# Substitutions in a minibinder against an archaeal NikR domain

A tyrosine stood out among the valines, isoleucines and leucines of the target site, a surface formed mostly by strands in the C-terminal nickel-binding domain of the archaeal transcription factor NikR.

Target sequence: MPVVSISLTEKNLKTLDMLQRAYGLTGRSEAVRTCIRSAEAEVRERDALQGDIEGVLITIHQSDDTNGNRHEYQEIITTQVHSHLKNGKCLDVFLIRGPAKVFKMMLTELQGSEHMEYVNFIQS

Starting minibinder, 71 residues: GDDDDEEIEMTILLAEIAVYALRNGMPDDELEEMVEDMRELLDDDDDVEEVLEKLRELYRRVRRRREEKNS

Predicted structure:
């Protein structure tokens, strides 16, 4: 079993400890392995999207720097609600309709953002 | 945290309303109206519990309207 060293933020560590308790896990390593399995499942679900899709994408991010929407994604965004939450975060609700290929590109870009805290897509 | 839990609950409720509307064939003009109602609720100065209750009321109105049109 390989051993690696990873740097985590204080917030990352607090969240990992919360997840360990919530899942009843014995240690941080098991919590990390559980997170990896969950992330793999999410990527597999995303990659399985095909054809035309319709659904709701919800994002929460820390920065008011949200001008990252590219012209390429405008064709699949039917409506977007952008709101500033009282805790300083930004909430976006996207109504998505269009080719899965374009949506997968959008989702990959959003999930790669350092300031992204929450991404959830629910097909209709 | 408390703030994180309320934020998640709000997000889930918004998703439930929007997904319900899409799955039940709400026309685009009604969808736009519903989304504007959501934006106004989120922009209010109300506390989170009050916003959640208003979103639940919106959900009841959306369900009632769709049930009437489908009957």
């Amino acid at each position: 079993m390989p051993v690696v060293s990873i740097s985590l933020t204080e917030k990352n560590l607090k969240t990992l400890d919360m997840l360990q308790r919530a899942y009843g896990l014995t240690g941080r390593s098991e919590a990390v392995r559980t997170c990896i399995r969950s992330a793999e499942a999410e990527v597999r679900e995303r990659d399985a999207l095909q054809g035309d899709i319709e659904g709701v994408l919800i994002t929460i991010h820390q920065s008011d720097d949200t001008n990252g929407n590219r012209h390429e994604y405008q064709e699949i965004i039917t409506t977007q609600v952008h709101s500033h939450l009282k805790n300083g975060k930004c909430l976006d609700v996207f109504l998505i309709r269009g080719p899965a290929k374009v949506f997968k590109m959008m989702l990959t870009e959003l999930q790669g953002s350092e300031h992204m805290e929450y991404v959830n897509f629910i097909q209709s | 945290g408390d703030d994180d839990d309320e934020e998640i609950e709000m997000t889930i409720l918004l998703a439930e309303i929007a997904v319900y509307a899409l799955r039940n064939g709400m026309p685009d003009d009604e969808l736009e109206e519903m989304v504007e109602d959501m934006r106004e609720l989120l922009d209010d100065d109300d506390d989170v519990e009050e916003v959640l209750e208003k979103l639940r009321e919106l959900y009841r109105r959306v369900r009632r309207r769709r049930e009437e049109k489908n009957s």

All structures and binding effects described here were predicted by computation, not measured. Each candidate was made from and compared with the baseline, the best design up to that point. Substitutions always refer to the binder, which met the target through two helices and a loop.

## 1. Ala18Asn

Ala18Asn was predicted to be deleterious. In helix 1, Ala18 had rested against the target's Val56, whereas the variant could not be placed confidently. A polar amide was probably a poor partner for this nonpolar spot.

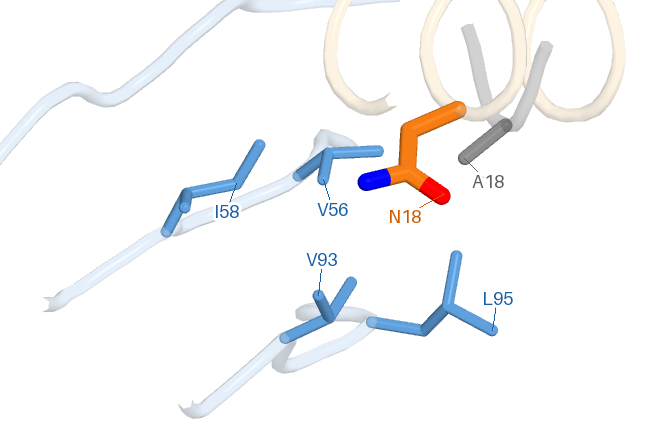
Ala18Asn laid onto the earlier pose, with the old side chain gray, the new one orange, and target Val56, Ile58, Val93 and Leu95 blue. The close-ups each come from a single predicted structure, whose polar contacts are dashed; a bond that most other predictions lack is treated as absent in the text.

## 2. Thr11Lys

With Thr11Lys, the modelled interface deteriorated. Thr11, in helix 1, had packed against target Ile58 and Tyr118, and lysine left no reliable pose. Burying a charge beside those residues was likely costly.

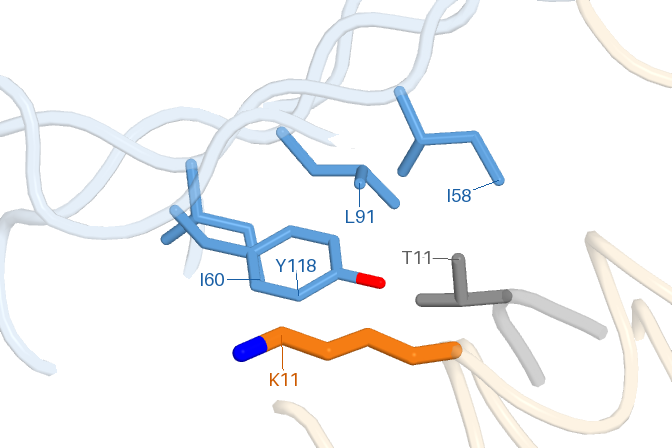
Thr11Lys with target Ile58, Ile60, Leu91 and Tyr118.

## 3. Ala18Arg

Ala18Arg was inferior by the score. Alanine's contact with target Val56 gave way to an uncertain binding mode. Together with the asparagine result, this suggested that the patch disfavored polar groups, charged or not.

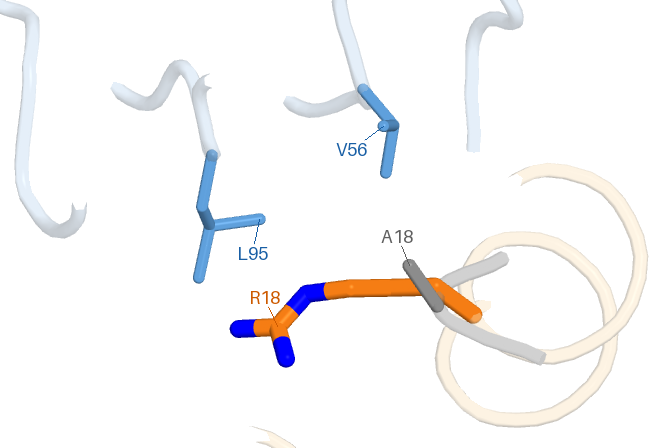
Ala18Arg beside target Val56 and Leu95.

## 4. Asp28Leu

The predicted effect of Asp28Leu was negative. Asp28, in helix 2, had formed a salt bridge with target Arg97. Leucine cannot pair with a charge, which may explain why no dependable pose emerged.

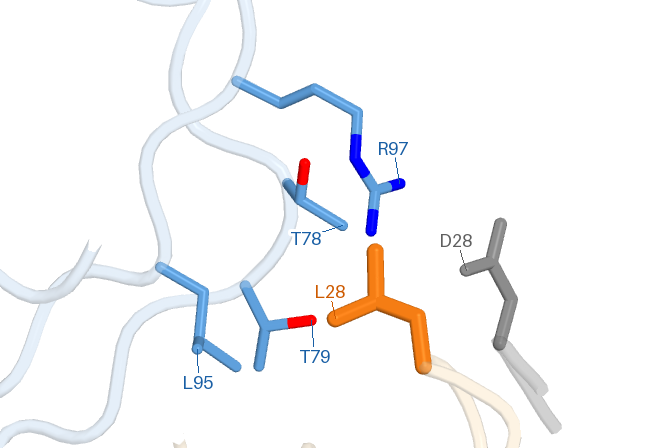
Asp28Leu overlaid on the earlier pose, with target Thr78, Thr79, Leu95 and Arg97.

## 5. Leu14Arg

Leu14Arg was predicted to be deleterious. Leu14 had supplied a hydrophobic contact from helix 1 to target Val93. With arginine the placement became uncertain, plausibly because its charged group had to give up water without gaining a partner.

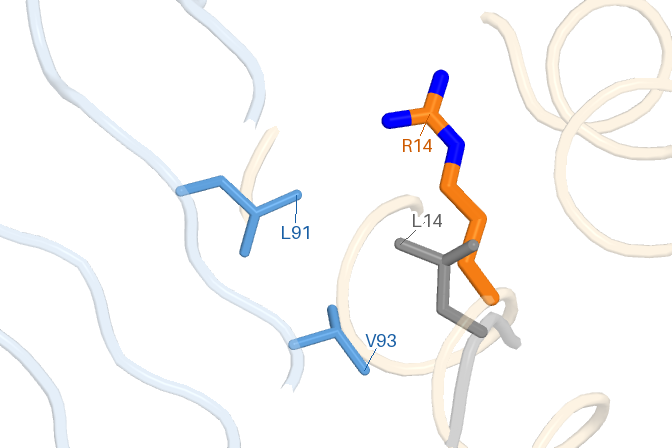
Leu14Arg near target Leu91 and Val93.

## 6. Glu7Lys and Arg23Lys

The modelled interface deteriorated when Glu7Lys and Arg23Lys were made together in helix 1. Glu7 had touched target Ile60 and Leu85 and formed a salt bridge with Lys89, while Arg23 had contacted target Ser124 and hydrogen-bonded to the Gln123 backbone. The variant had no trustworthy pose. Repulsion from Lys89 was a possible cause, but neither substitution was tested alone.

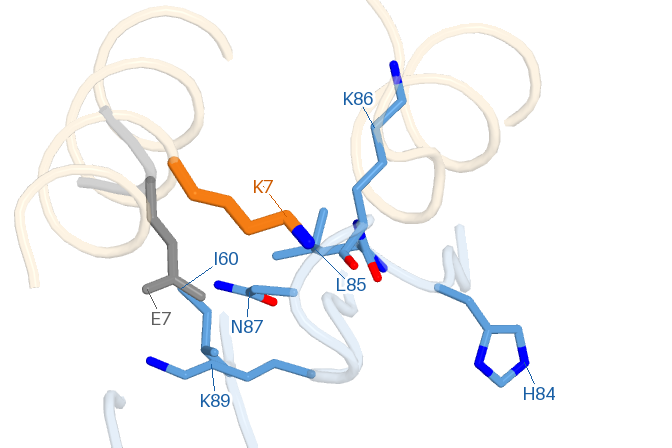
Glu7Lys on the earlier pose, with target residues including Ile60, Leu85 and Lys89.

## 7. Asp47Trp

Asp47Trp came out inferior by the score. Asp47, in the binder's loop, had only grazed target Lys86, yet the tryptophan variant could not be docked with confidence. So slight a contact did not explain the result.

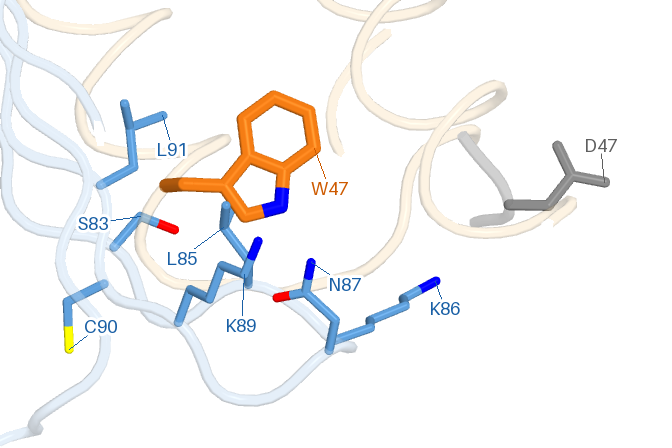
Asp47Trp laid onto the earlier pose, with target residues including Leu85, Lys86 and Asn87.

## 8. Val19Arg

Val19Arg was predicted to be beneficial and became the baseline. Val19, in helix 1, had packed against target Val56 and Ile122. Arginine kept the Ile122 contact and hydrogen-bonded to the backbone of target Gln123, a bond that binder Arg23 lost. Binder Met10 also gained contact with target Leu85. Arginine may have suited this spot because its long stem could pack while its tip reached a polar partner.

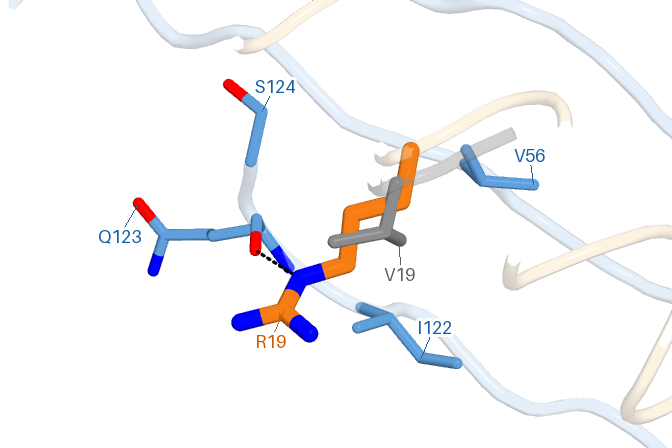
Val19Arg with target Val56, Ile122, Gln123 and Ser124.

## 9. Arg19Ile and Leu42Met

The predicted effect of Arg19Ile with Leu42Met was strongly negative. Arg19 had engaged target Ile122 and Gln123, and Leu42, in the loop, had lain against target Ser83 and Leu91. No reliable pose remained. Isoleucine could not make arginine's hydrogen bond, but the paired substitutions left the cause unresolved.

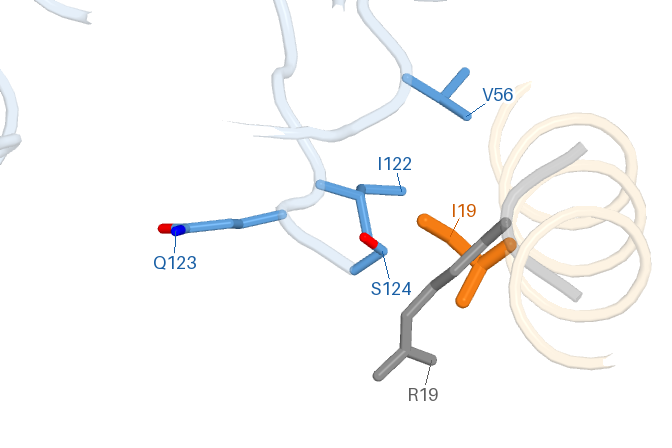
Arg19Ile with target Val56, Ile122, Gln123 and Ser124.

## 10. Val35Met

With Val35Met, the modelled interface improved greatly, and the substitution was carried forward. Val35, in helix 2, had touched target Thr79, Val81 and Leu95. Methionine kept these contacts and also reached Val93, so its longer, flexible side chain probably filled the hydrophobic space more completely.

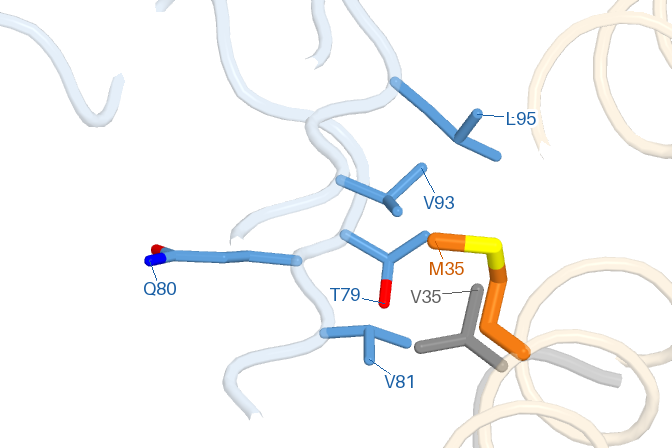
Val35Met among target Thr79, Val81, Val93 and Leu95.

## 11. Asp47Leu

Asp47Leu was far inferior by the score. Aspartate had merely brushed target Lys86, and leucine left the pose uncertain. The contacts again offered little explanation, although both hydrophobic replacements might have disturbed the loop.

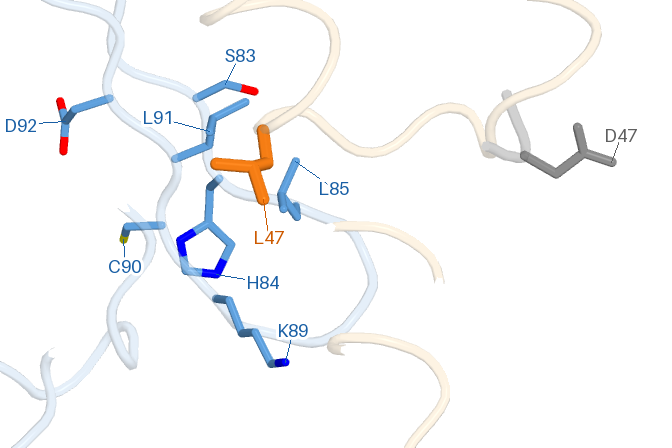
Asp47Leu overlaid on the earlier pose, with target residues including His84, Leu85 and Lys89.

## 12. Leu42Glu

Leu42Glu was predicted to be strongly deleterious. Leu42 had packed against target Ser83 and Leu91, with its backbone hydrogen-bonded to Ser83. The glutamate variant found no convincing placement, perhaps because a carboxylate was poorly accommodated beside Leu91.

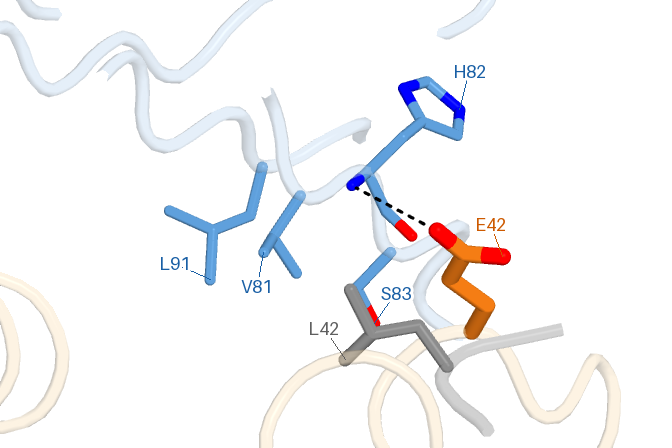
Leu42Glu with target Val81, His82, Ser83 and Leu91.

## 13. Met35Leu

Met35Leu made the modelled interface deteriorate sharply. Leucine kept the contact with target Thr79 but lost Val81, Val93 and Leu95. Helix 1 changed too: binder Leu14 lost target Val93, Arg19 lost its hydrogen bond, Ala15 traded target Ile58 for Ile122, and Leu22 gained target Val56. Hydrophobicity alone seemed insufficient, as both branched side chains tried here fared worse than methionine.

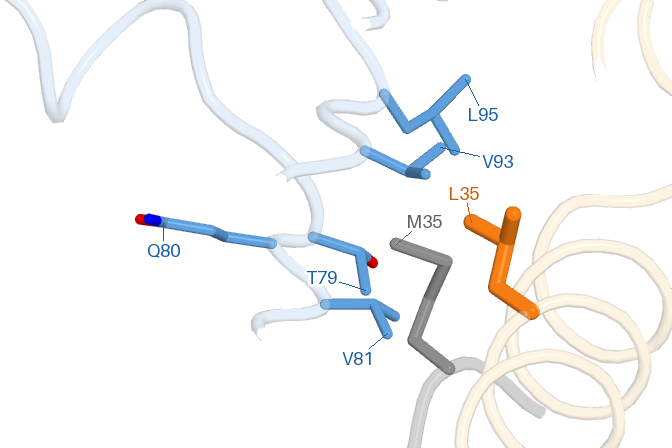
Met35Leu among target Thr79, Val81, Val93 and Leu95.

## 14. Thr11Val

Thr11Val was predicted to be neutral, so the baseline stayed. Threonine had by then been contacting target Ile58 and Ile60, while valine contacted Ile58 and Tyr118. The two are similar in shape, and the hydroxyl appeared dispensable.

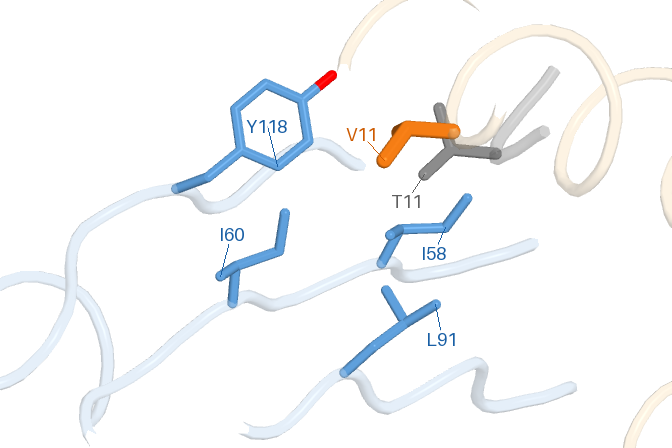
Thr11Val with target Ile58, Ile60, Leu91 and Tyr118.

## 15. Asp47Ser

Asp47Ser was about level by the score and was not kept. Serine skimmed target Lys86 as aspartate had, and binder Glu7 lost a hydrogen bond to target Asn87. Set against tryptophan and leucine, this suggested that being small and polar mattered more here than being charged.

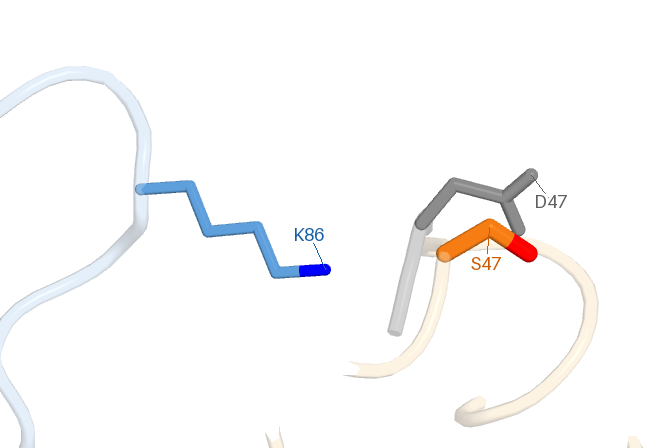
Asp47Ser near target Lys86.

## 16. Ile12Gln and Ala18Phe

The predicted effect of Ile12Gln with Ala18Phe was positive, and both entered the baseline. Position 12, in helix 1, made no lasting target contact before or after. Phe18 kept alanine's contact with target Val56 and added Val93, consistent with a nonpolar patch that had room for a ring. Neither substitution was isolated, however, so the gain belonged to the pair.

The pose also shifted. Binder Leu14 gained target Ile58, Leu22 gained Ile122, and Asp28 approached the like-charged Glu54. Binder Glu7, Met10 and Thr11 lost their respective contacts with target Asn87, Leu85 and Ile58.

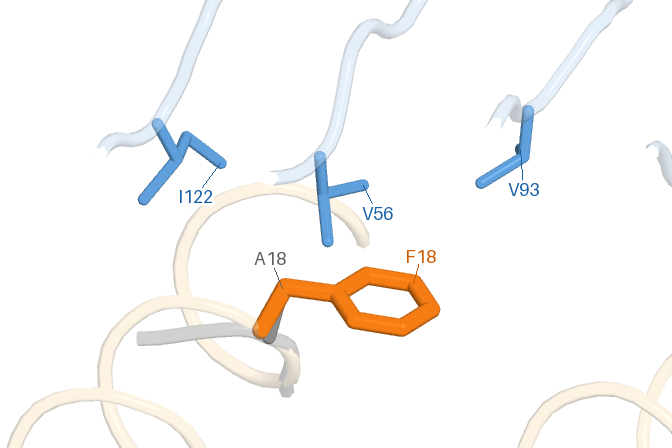
Ala18Phe with the old binder laid onto the new pose, beside target Val56, Val93 and Ile122.

## 17. Ile8Phe

Ile8Phe was predicted to be neutral and was not adopted. Neither side chain at this helix 1 position engaged the target steadily, so the ring apparently had nothing to pack against. Binder Thr11 lost target Ile60, and Glu32 lost target Thr78 and its salt bridge with Arg97, with no clear net effect.

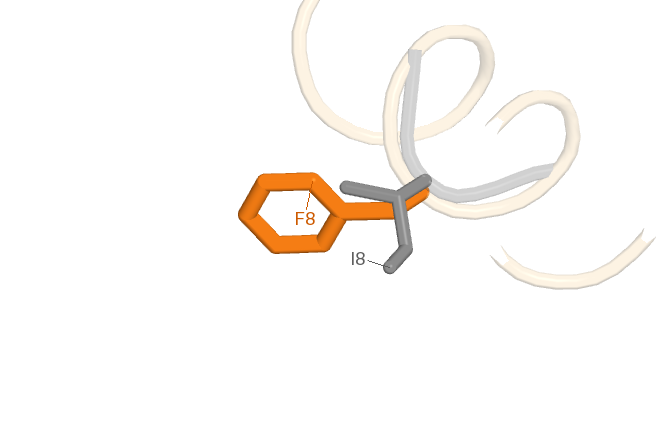
Ile8Phe, with no target residue close enough to be drawn.

## What this target wanted from a binder

Candidate 16 was the best design, far superior to the start by the score, with a confidently predicted interface. It carried Ile12Gln, Ala18Phe, Val19Arg and Val35Met.

Final sequence: GDDDDEEIEMTQLLAEIFRYALRNGMPDDELEEMMEDMRELLDDDDDVEEVLEKLRELYRRVRRRREEKNS

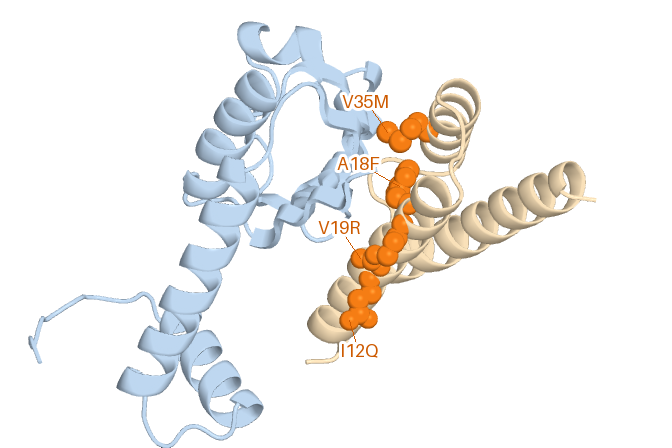
The final complex, with the target pale blue, the binder pale orange and side chains that differ from the start as orange spheres.

The predictions favored a hydrophobic center, where binder Leu14, Phe18, Met35 and Met38 converged on target Val93 and covered nearby Val56, Ile58, Val81 and Leu91. Position 35 did best with methionine, while position 11 accepted threonine or valine beside target Tyr118.

Around that center, the favored design paired acidic Glu7 with target Lys89, and Asp28 and Glu32 with target Arg97. Binder Arg39 hydrogen-bonded to target Thr79 and Gln80, and loop residues Asp44 to Asp46 to target His84 and Lys86. Arginine was preferred over valine at position 19, although it was not among the final model's main contacts.

The predictions argued against charged side chains at binder positions 11, 14, 18 and 42, asparagine at 18, and leucine at 28 or 35. At position 47 they favored a small polar residue over a bulky hydrophobic one.